A phenylalanine sat beside an isoleucine in a loop near the start of the target, an M15 family peptidase from Enterobacteriaceae, and the pair offered a hydrophobic feature for a nanobody to meet. All structures and binding effects described here were predicted by a model, and none came from experiment.

Target sequence: MSSYSYNHPLFGYVTYETAHTPAIFGDDITFTSGFNTDELSMIHIPQLAGITNFVSTIYFHNKAHNQLLSAFMEIENEGLLHHITNFNSVFNMRLRRPTNGKFSTLPSNHSFGIAIDINQGDGQNGISSAPLAPIFLKYGFGWGNSFTSPDPMHYEVNQFL

Starting nanobody: QVQLQESGGGLVQAGGSLRLSCAASGRTFSILAMAWFRQTPGKEREFVAAIDAGSGETLYADSVKGRLTISRGNAKNTVSLQMNVLKPDDTAVYYCAAKAIKLPGSVYYWGQGTQVTVSS

In silico complex, binder last:
């Protein structure tokens, strides 16, 4: 077991552990202080029905339920739902994937239930989700296309509204 | 709870093909990923292939790339492993696994396994 800490922009000082055992799609973590999974609950996103056969009810951070639902409602009202071709697992307690051959000791923001991935399998790292980004930005999300190592599929809560 | 049931194992000659299937039941909406592992007697389980439950993104062990293919099955909540150009070294019990949400973390569920035997 290795123990780590860092200062999260939304949650402050967080501590966690990993065994560094290979796991499906990244190393699993367990939070030890500064964040509690009681902050997460299930939310139903009606707009996702029919897009994937596993997920229209997801775990997401309690403080972000309304802003997530509002984003999907506006996507629907603007006639933009057809830009969503798949929707990846949202909550997953893991380290960030390596970039440029360098391993990360930082948790993925999917571990806090504040991140979603859209159109991962489009062959362009999710860039086909781009028409949705202005709406997500309006509702307090950041778009991963703006990261130093761009991740166009990825959207995460920057500010609780 | 998630339950997993494998099928499709059997005896095949080297160079042949098999298709394994795994059906999930129970709280299937909690599944994050599904995978195949294999085990020979006296060794630890070896990762073979995985598929993300949402996106369908796949991951393979180096030893099976180009020969084995994981995909979603035709039936709901099913994954398949297409096994081509089989070698005697592929002889093992093949286990289906699912990584699923179980707050405060995740848990792995395992099937009972299906025997694949590749004769020379």
């Amino acid at each position: 077991m290795s123990s780590y800490s860092y200062n999260h922009p939304l949650f402050g000082y967080v501590t966690y552990e990993t065994a560094h055992t290979p796991a499906i799609f990244g190393d699993d973590i367990t939070f030890t202080s500064g964040f509690n999974t009681d902050e997460l609950s299930m939310i139903h996103i009606p707009q996702l029905a029919g897009i994937t056969n596993f997920v229209s009810t997801i775990y997401f951070h309690n403080k972000a339920h309304n802003q997530l639902l509002s984003a999907f409602m506006e996507i629907e009202n603007e006639g933009l739902l057809h830009h969503i071709t798949n929707f990846n697992s949202v909550f997953n307690m893991r380290l960030r994937r390596p970039t440029n051959g360098k391993f990360s000791t930082l948790p993925s923001n999917h571990s806090f239930g504040i991140a979603i991935d859209i159109n991962q399998g489009d062959g362009q790292n999710g860039i086909s989700s781009a028409p949705l980004a202005p709406i997500f930005l309006k509702y307090g999300f950041g778009w991963g296309n703006s990261f130093t190592s761009p991740d166009p599929m990825h959207y995460e809560v920057n500010q609780f509204l | 709870q998630v339950q997993l049931q494998e099928s499709g194992g059997g005896l095949v000659q080297a160079g042949g093909s098999l298709r394994l299937s795994c059906a999930a039941s129970g709280r299937t909406f909690s599944i994050l990923a599904m995978a195949w592992f294999r085990q020979t007697p006296g060794k630890e389980r070896e990762f073979v292939a995985a598929i993300d439950a949402g996106s369908g993104e796949t991951l393979y062990a180096d030893s099976v790339k180009g020969r084995l293919t994981i995909s979603r099955g035709n039936a709901k909540n099913t994954v398949s492993l297409q096994m081509n150009v089989l070698k005697p070294d592929d002889t093992a019990v093949y286990y289906c696994a699912a990584k699923a949400i179980k707050l405060p973390g995740s848990v792995y569920y395992w099937g009972q396994g299906t025997q694949v035997t590749v004769s020379s």

Residues were numbered sequentially along each chain, not by an antibody scheme. Mutations were always in the nanobody, and each round was compared with the parent, the best design up to that point.

The first round made L32I/G105M, in CDR1 and CDR3. The starting nanobody could not be placed reliably on the target, so neither old residue had contacts to speak of. The variant ranked higher and became the parent. I32 lay against target S89 and N92, with a backbone hydrogen bond to S89, while M105 only grazed target M93. I32 had the clearer role, but the two mutations were not tested apart.

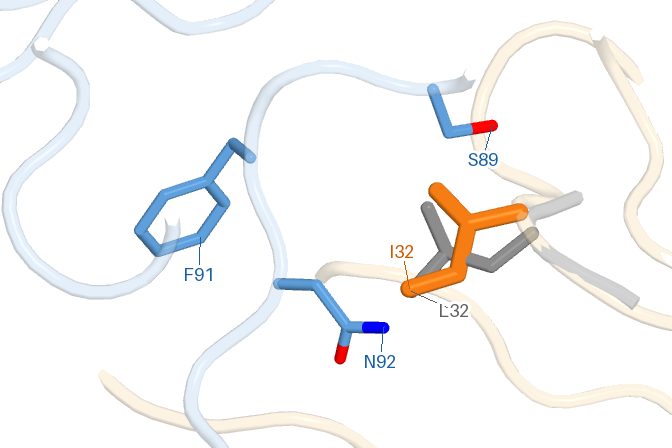
L32I beside target S89, F91 and N92, with the old side chain in gray, the new one in orange and target residues in blue. Dashes in these pictures mark polar contacts in a single prediction; the discussion ignores those that don't recur across predictions.

L103W enlarged a CDR3 leucine that rested on the target's T37, L40, Y59 and F91. Computed binding was about the same, and the leucine stayed. Tryptophan reached the same four residues, but the pose shifted. Binder S106 gained a hydrogen bond to target N92, while binder F29, I32 and A53 lost packing, so gains and losses may have cancelled.

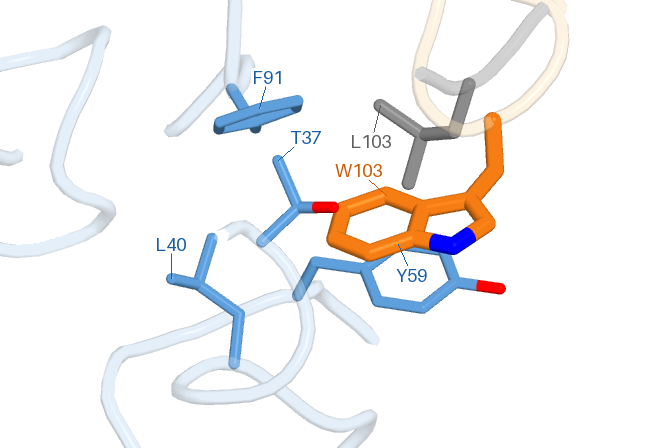
L103W among target T37, L40, Y59 and F91, with the old binder overlaid on the new pose.

Next came D52N/E57Y/S106T. In CDR2, D52 leaned on target F25, and E57 formed a salt bridge with target R97 and a hydrogen bond to Q120. In CDR3, S106 brushed target D28 and M93. The trio was predicted to strengthen binding and was carried forward. N52 kept F25 and added a hydrogen bond to target N88, Y57 traded its polar bonds for packing on Q120 and G121, and T106 sat much as serine had. Binder K99 and Y108 also gained hydrogen bonds to the backbone of target I24. The added bonds plausibly helped, though no single mutation could be credited.

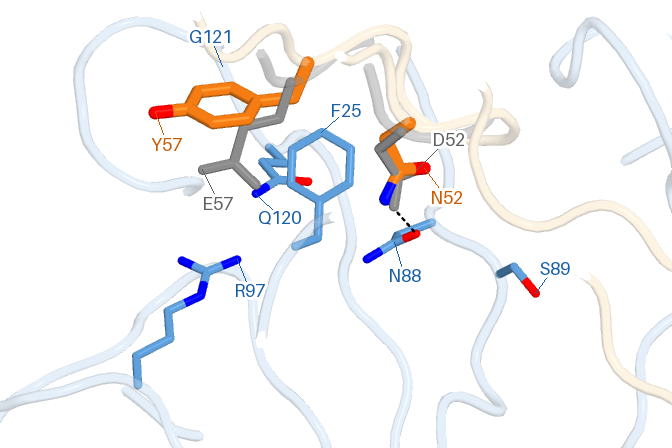
D52N and E57Y with target F25, N88, S89, R97, Q120 and G121.

F29L/T106S changed a CDR1 phenylalanine that now had no lasting target contact, along with the threonine at the edge of target D28 and M93. Computed binding went down, and the pair was dropped. Neither new residue altered the local contacts, but binder K99 lost its bond to the I24 backbone, a possible source of the cost.

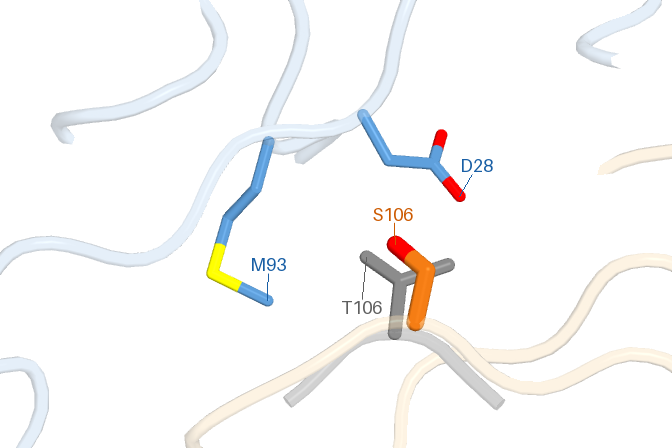
T106S near target D28 and M93.

A53L replaced a CDR2 alanine that just reached target F54. The ranking hardly moved, so the parent stood. Leucine found no stable partner, and binder Y108 lost its bond to the I24 backbone. The extra hydrophobic bulk apparently had nothing to settle against.

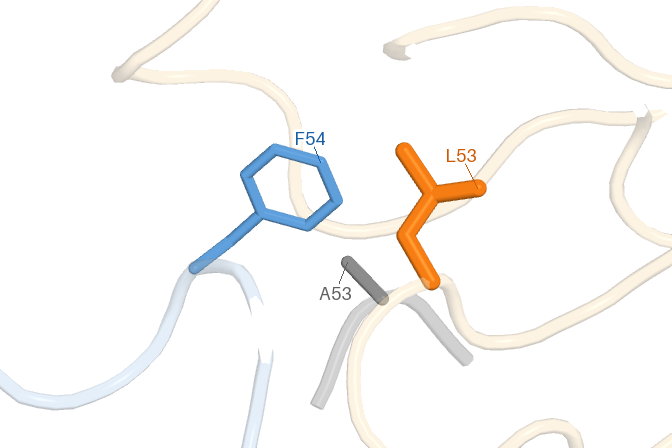
A53L and target F54.

F29L was then tried alone, again replacing a ring with no persistent partner. By the model, this variant was more likely to bind, and it took over as parent. L29 made no regular contact either, and the Y108 bond to I24 disappeared, so the contacts did not explain the gain. The result did point to T106S as the liability in the earlier pair, suggesting that threonine's methyl group helped hold CDR3 in shape.

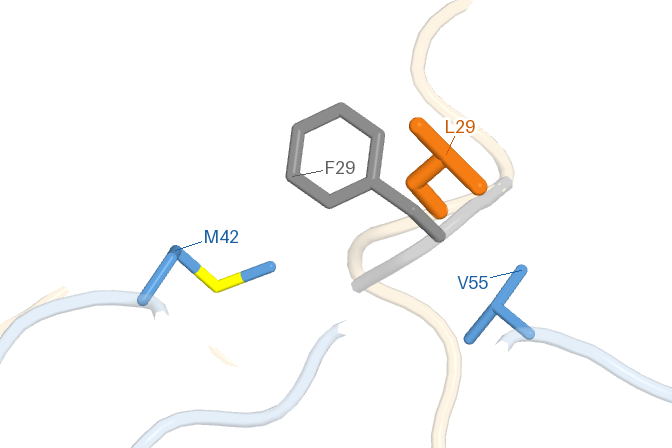
F29L with target M42 and V55.

L29Q/S55G altered that unengaged leucine and a CDR2 serine that packed on target N86 and N88 and hydrogen-bonded to Q120. Computed binding went up, and both were kept. Q29 had no firm partner and G55 merely skimmed N86. Elsewhere, binder N52, Y57 and L103 gained packing on target N88, F25 and M93, respectively, while binder A53 left F54 and Y57 left G121. Glycine may have let CDR2 reseat itself, although its effect was not separated from the glutamine's.

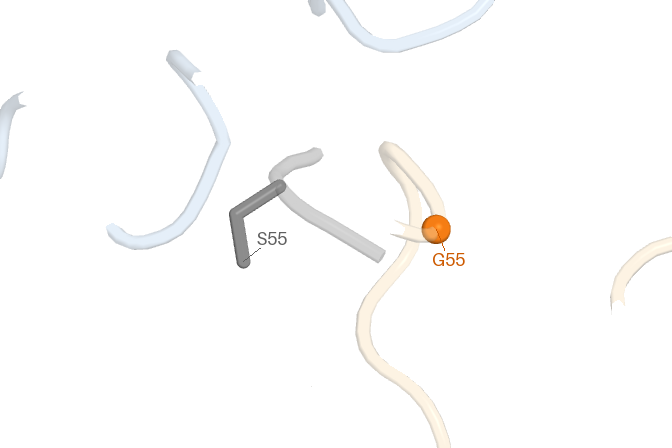
S55G, with the old binder overlaid on the new pose and no target residue near enough to draw.

In G56E/Y108M, the CDR2 glycine had lain lightly against target N86, N88, Q120 and G121, and the CDR3 tyrosine had packed on I24 and D28, donating a hydrogen bond to the latter. The variant ranked far lower and was discarded. E56 packed on N86 and bonded to N88, but M108 held only I24, and binder L103 came away from target L40 and M93. Losing the tyrosine hydroxyl, or putting an acid where the loop needed glycine, could each have been responsible.

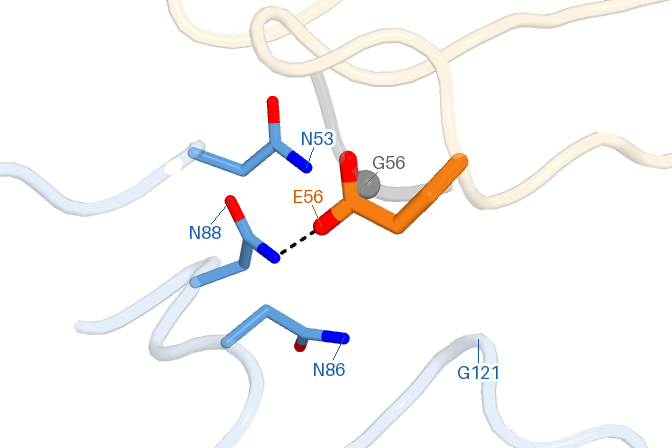
G56E with target N53, N86, N88 and G121.

N52Q/G54S/I101Y touched two loops. Binder N52 had packed on target F25 and N88 and hydrogen-bonded to N88 and S89, G54 had skirted target N53, F54, V55 and N88, and I101 in CDR3 had rested on target Y59 and F91. The set was predicted to diminish binding sharply and was not kept. Q52 retained F25 but lost both bonds. S54 bonded to the S89 backbone, and Y101 left Y59 for new bonds to target N92 and M93, while binder L103 and T106 each lost a contact. Three larger side chains probably disturbed a close fit more than the new bonds could repay.

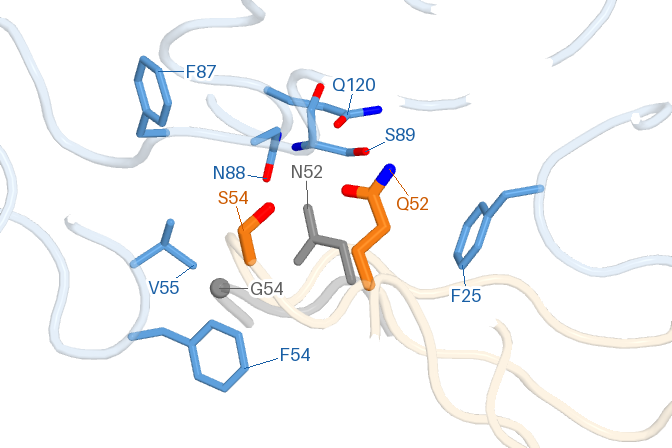
G54S and N52Q with target F25, F54, V55, F87, N88, S89 and Q120.

Y57E/I101T exchanged the tyrosine lying on target F25 and Q120 and the isoleucine on target Y59 and F91. This pair was predicted to boost binding and became the parent. The restored glutamate recovered its salt bridge to R97 and its bond to Q120 while still packing on F25. T101, branched like isoleucine, kept both aromatic partners, and binder Q29 now reached target M42 and T57. Charge pairing was an attractive explanation, but the threonine could also have contributed.

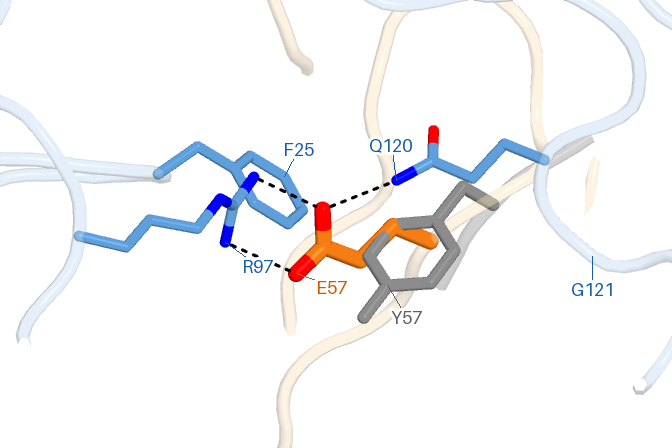
Y57E with target F25, R97, Q120 and G121.

G54N/P104L replaced the glycine that lightly met target N53, V55 and N86 through N88, and a CDR3 proline resting on target T37. Computed binding fell steeply, leaving the parent in place. The model could no longer position the nanobody with confidence. Glycine and proline both shape backbones, so either loop might have lost its geometry.

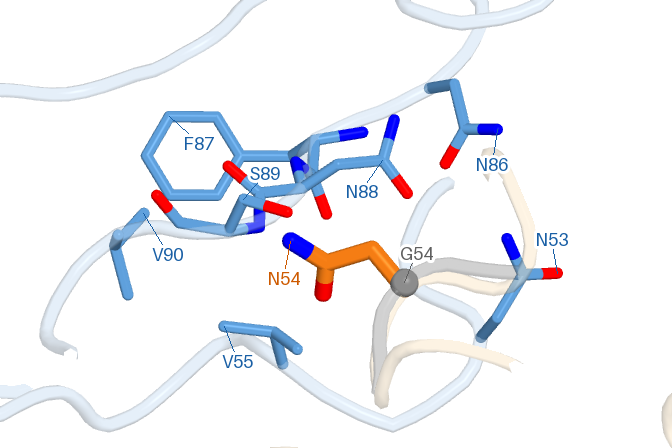
G54N overlaid on the earlier pose, with target N53, V55 and N86 through V90.

L59F/Y108S changed a CDR2 leucine on target F25 and the tyrosine that covered I24 and bonded to D28. The result was much less likely to bind, by the model, and was rejected. No dependable pose emerged. Phenylalanine may have crowded F25, and serine was probably too short to stand in for tyrosine.

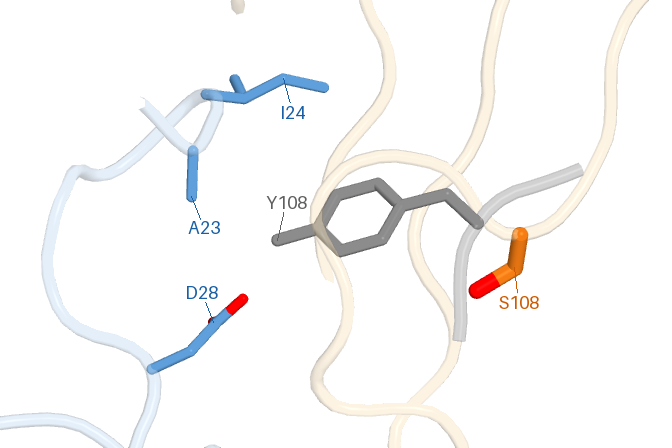
Y108S with target A23, I24 and D28.

With R27L/Q29V/L59I, the old residues were a CDR1 arginine hydrogen-bonded to target Y59, the glutamine on target M42 and T57, and the leucine on F25. It ranked lower and was set aside. I59 still met F25, and binder S30 picked up target Y59, but L27 and V29 held nothing consistently. The shorter, nonpolar CDR1 residues seemed unable to replace the lost contacts.

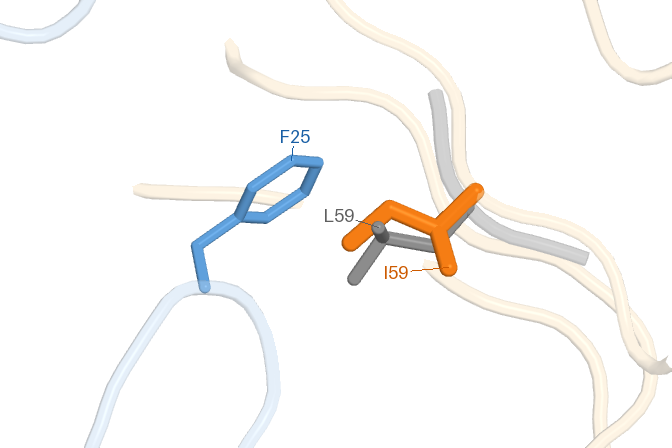
L59I beside target F25.

A33D/A53H substituted two alanines, one in CDR1 packed on target F25 and one in CDR2 glancing off target F54 and V55. The pair was predicted to weaken binding, so both alanines remained. H53 packed on F54, but D33 made only faint contact with target I24, F25 and N92, and binder K99 lost its hold on I24. A carboxylate beside that hydrophobic pair was the likelier problem.

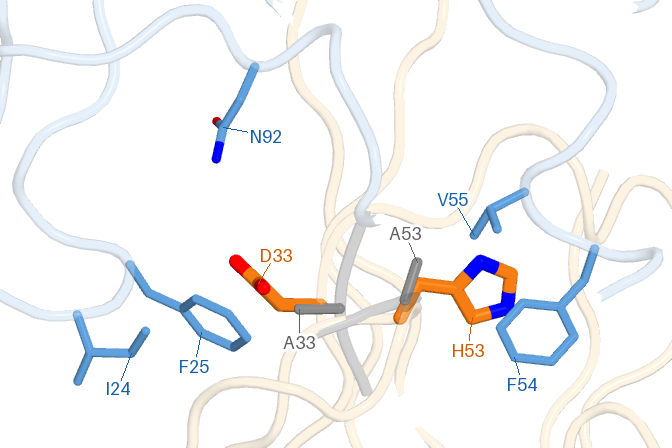
A53H and A33D with target I24, F25, F54, V55 and N92.

A50G/N52S/P104A trimmed three side chains. Binder A50 and N52 had both packed on target F25, N52 now bonding to Q120 as well, and P104 had sat on target T37. Computed binding dropped a long way, and the mutations were not adopted. The pose became uncertain, perhaps because F25 lost part of its cradle or CDR3 lost the proline's stiffness.

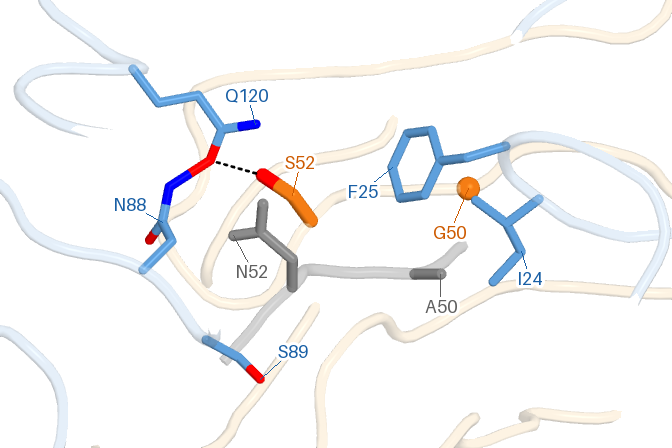
N52S and A50G with target I24, F25, N88, S89 and Q120.

The best design overall was the one produced by Y57E/I101T. It carried F29Q/L32I/D52N/S55G/I101T/G105M/S106T relative to the start, ranked far higher, and had a confidently predicted interface.

Final nanobody: QVQLQESGGGLVQAGGSLRLSCAASGRTQSIIAMAWFRQTPGKEREFVAAINAGGGETLYADSVKGRLTISRGNAKNTVSLQMNVLKPDDTAVYYCAAKATKLPMTVYYWGQGTQVTVSS

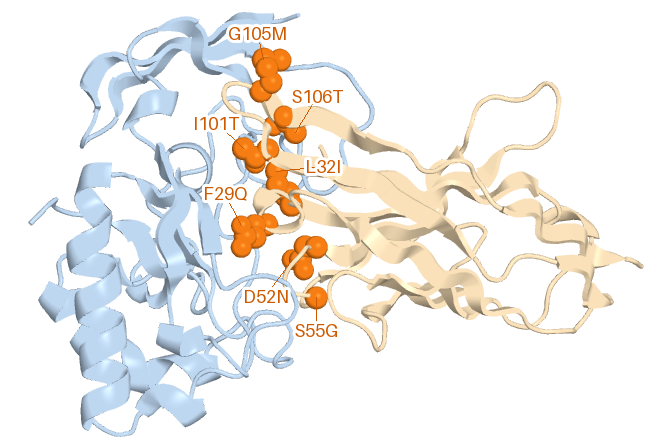
The final complex, with the target in pale blue, the binder in pale orange and side chains differing from the start as orange spheres.

Above all, the predictions favored a snug enclosure for the target's I24 and F25. Binder A33, A50, N52, E57 and L59 surrounded F25, while A35, F37, K99 and Y108 met I24. Polar partners completed the fit, with binder K99 and Y108 bonding to target D28, an acid at binder 57 pairing with R97, and N52 and E57 bonding to Q120.

On the target patch of T37, L40, Y59, F91 and M93, the model preferred moderate side chains, namely binder T101, L103 and P104, and tryptophan at 103 added nothing. Long polar residues at binder 27 and 29 suited target Y59, M42 and T57. Binder I32 covered target N92, framework R72 and N77 met target F54, and threonine did better than serine at binder 106.

The changes to avoid, all seen only in combinations, were replacing the binder's glycines at 54 and 56, P104 or Y108, lengthening or shortening N52, and placing a charge at 33 beside the target's F25.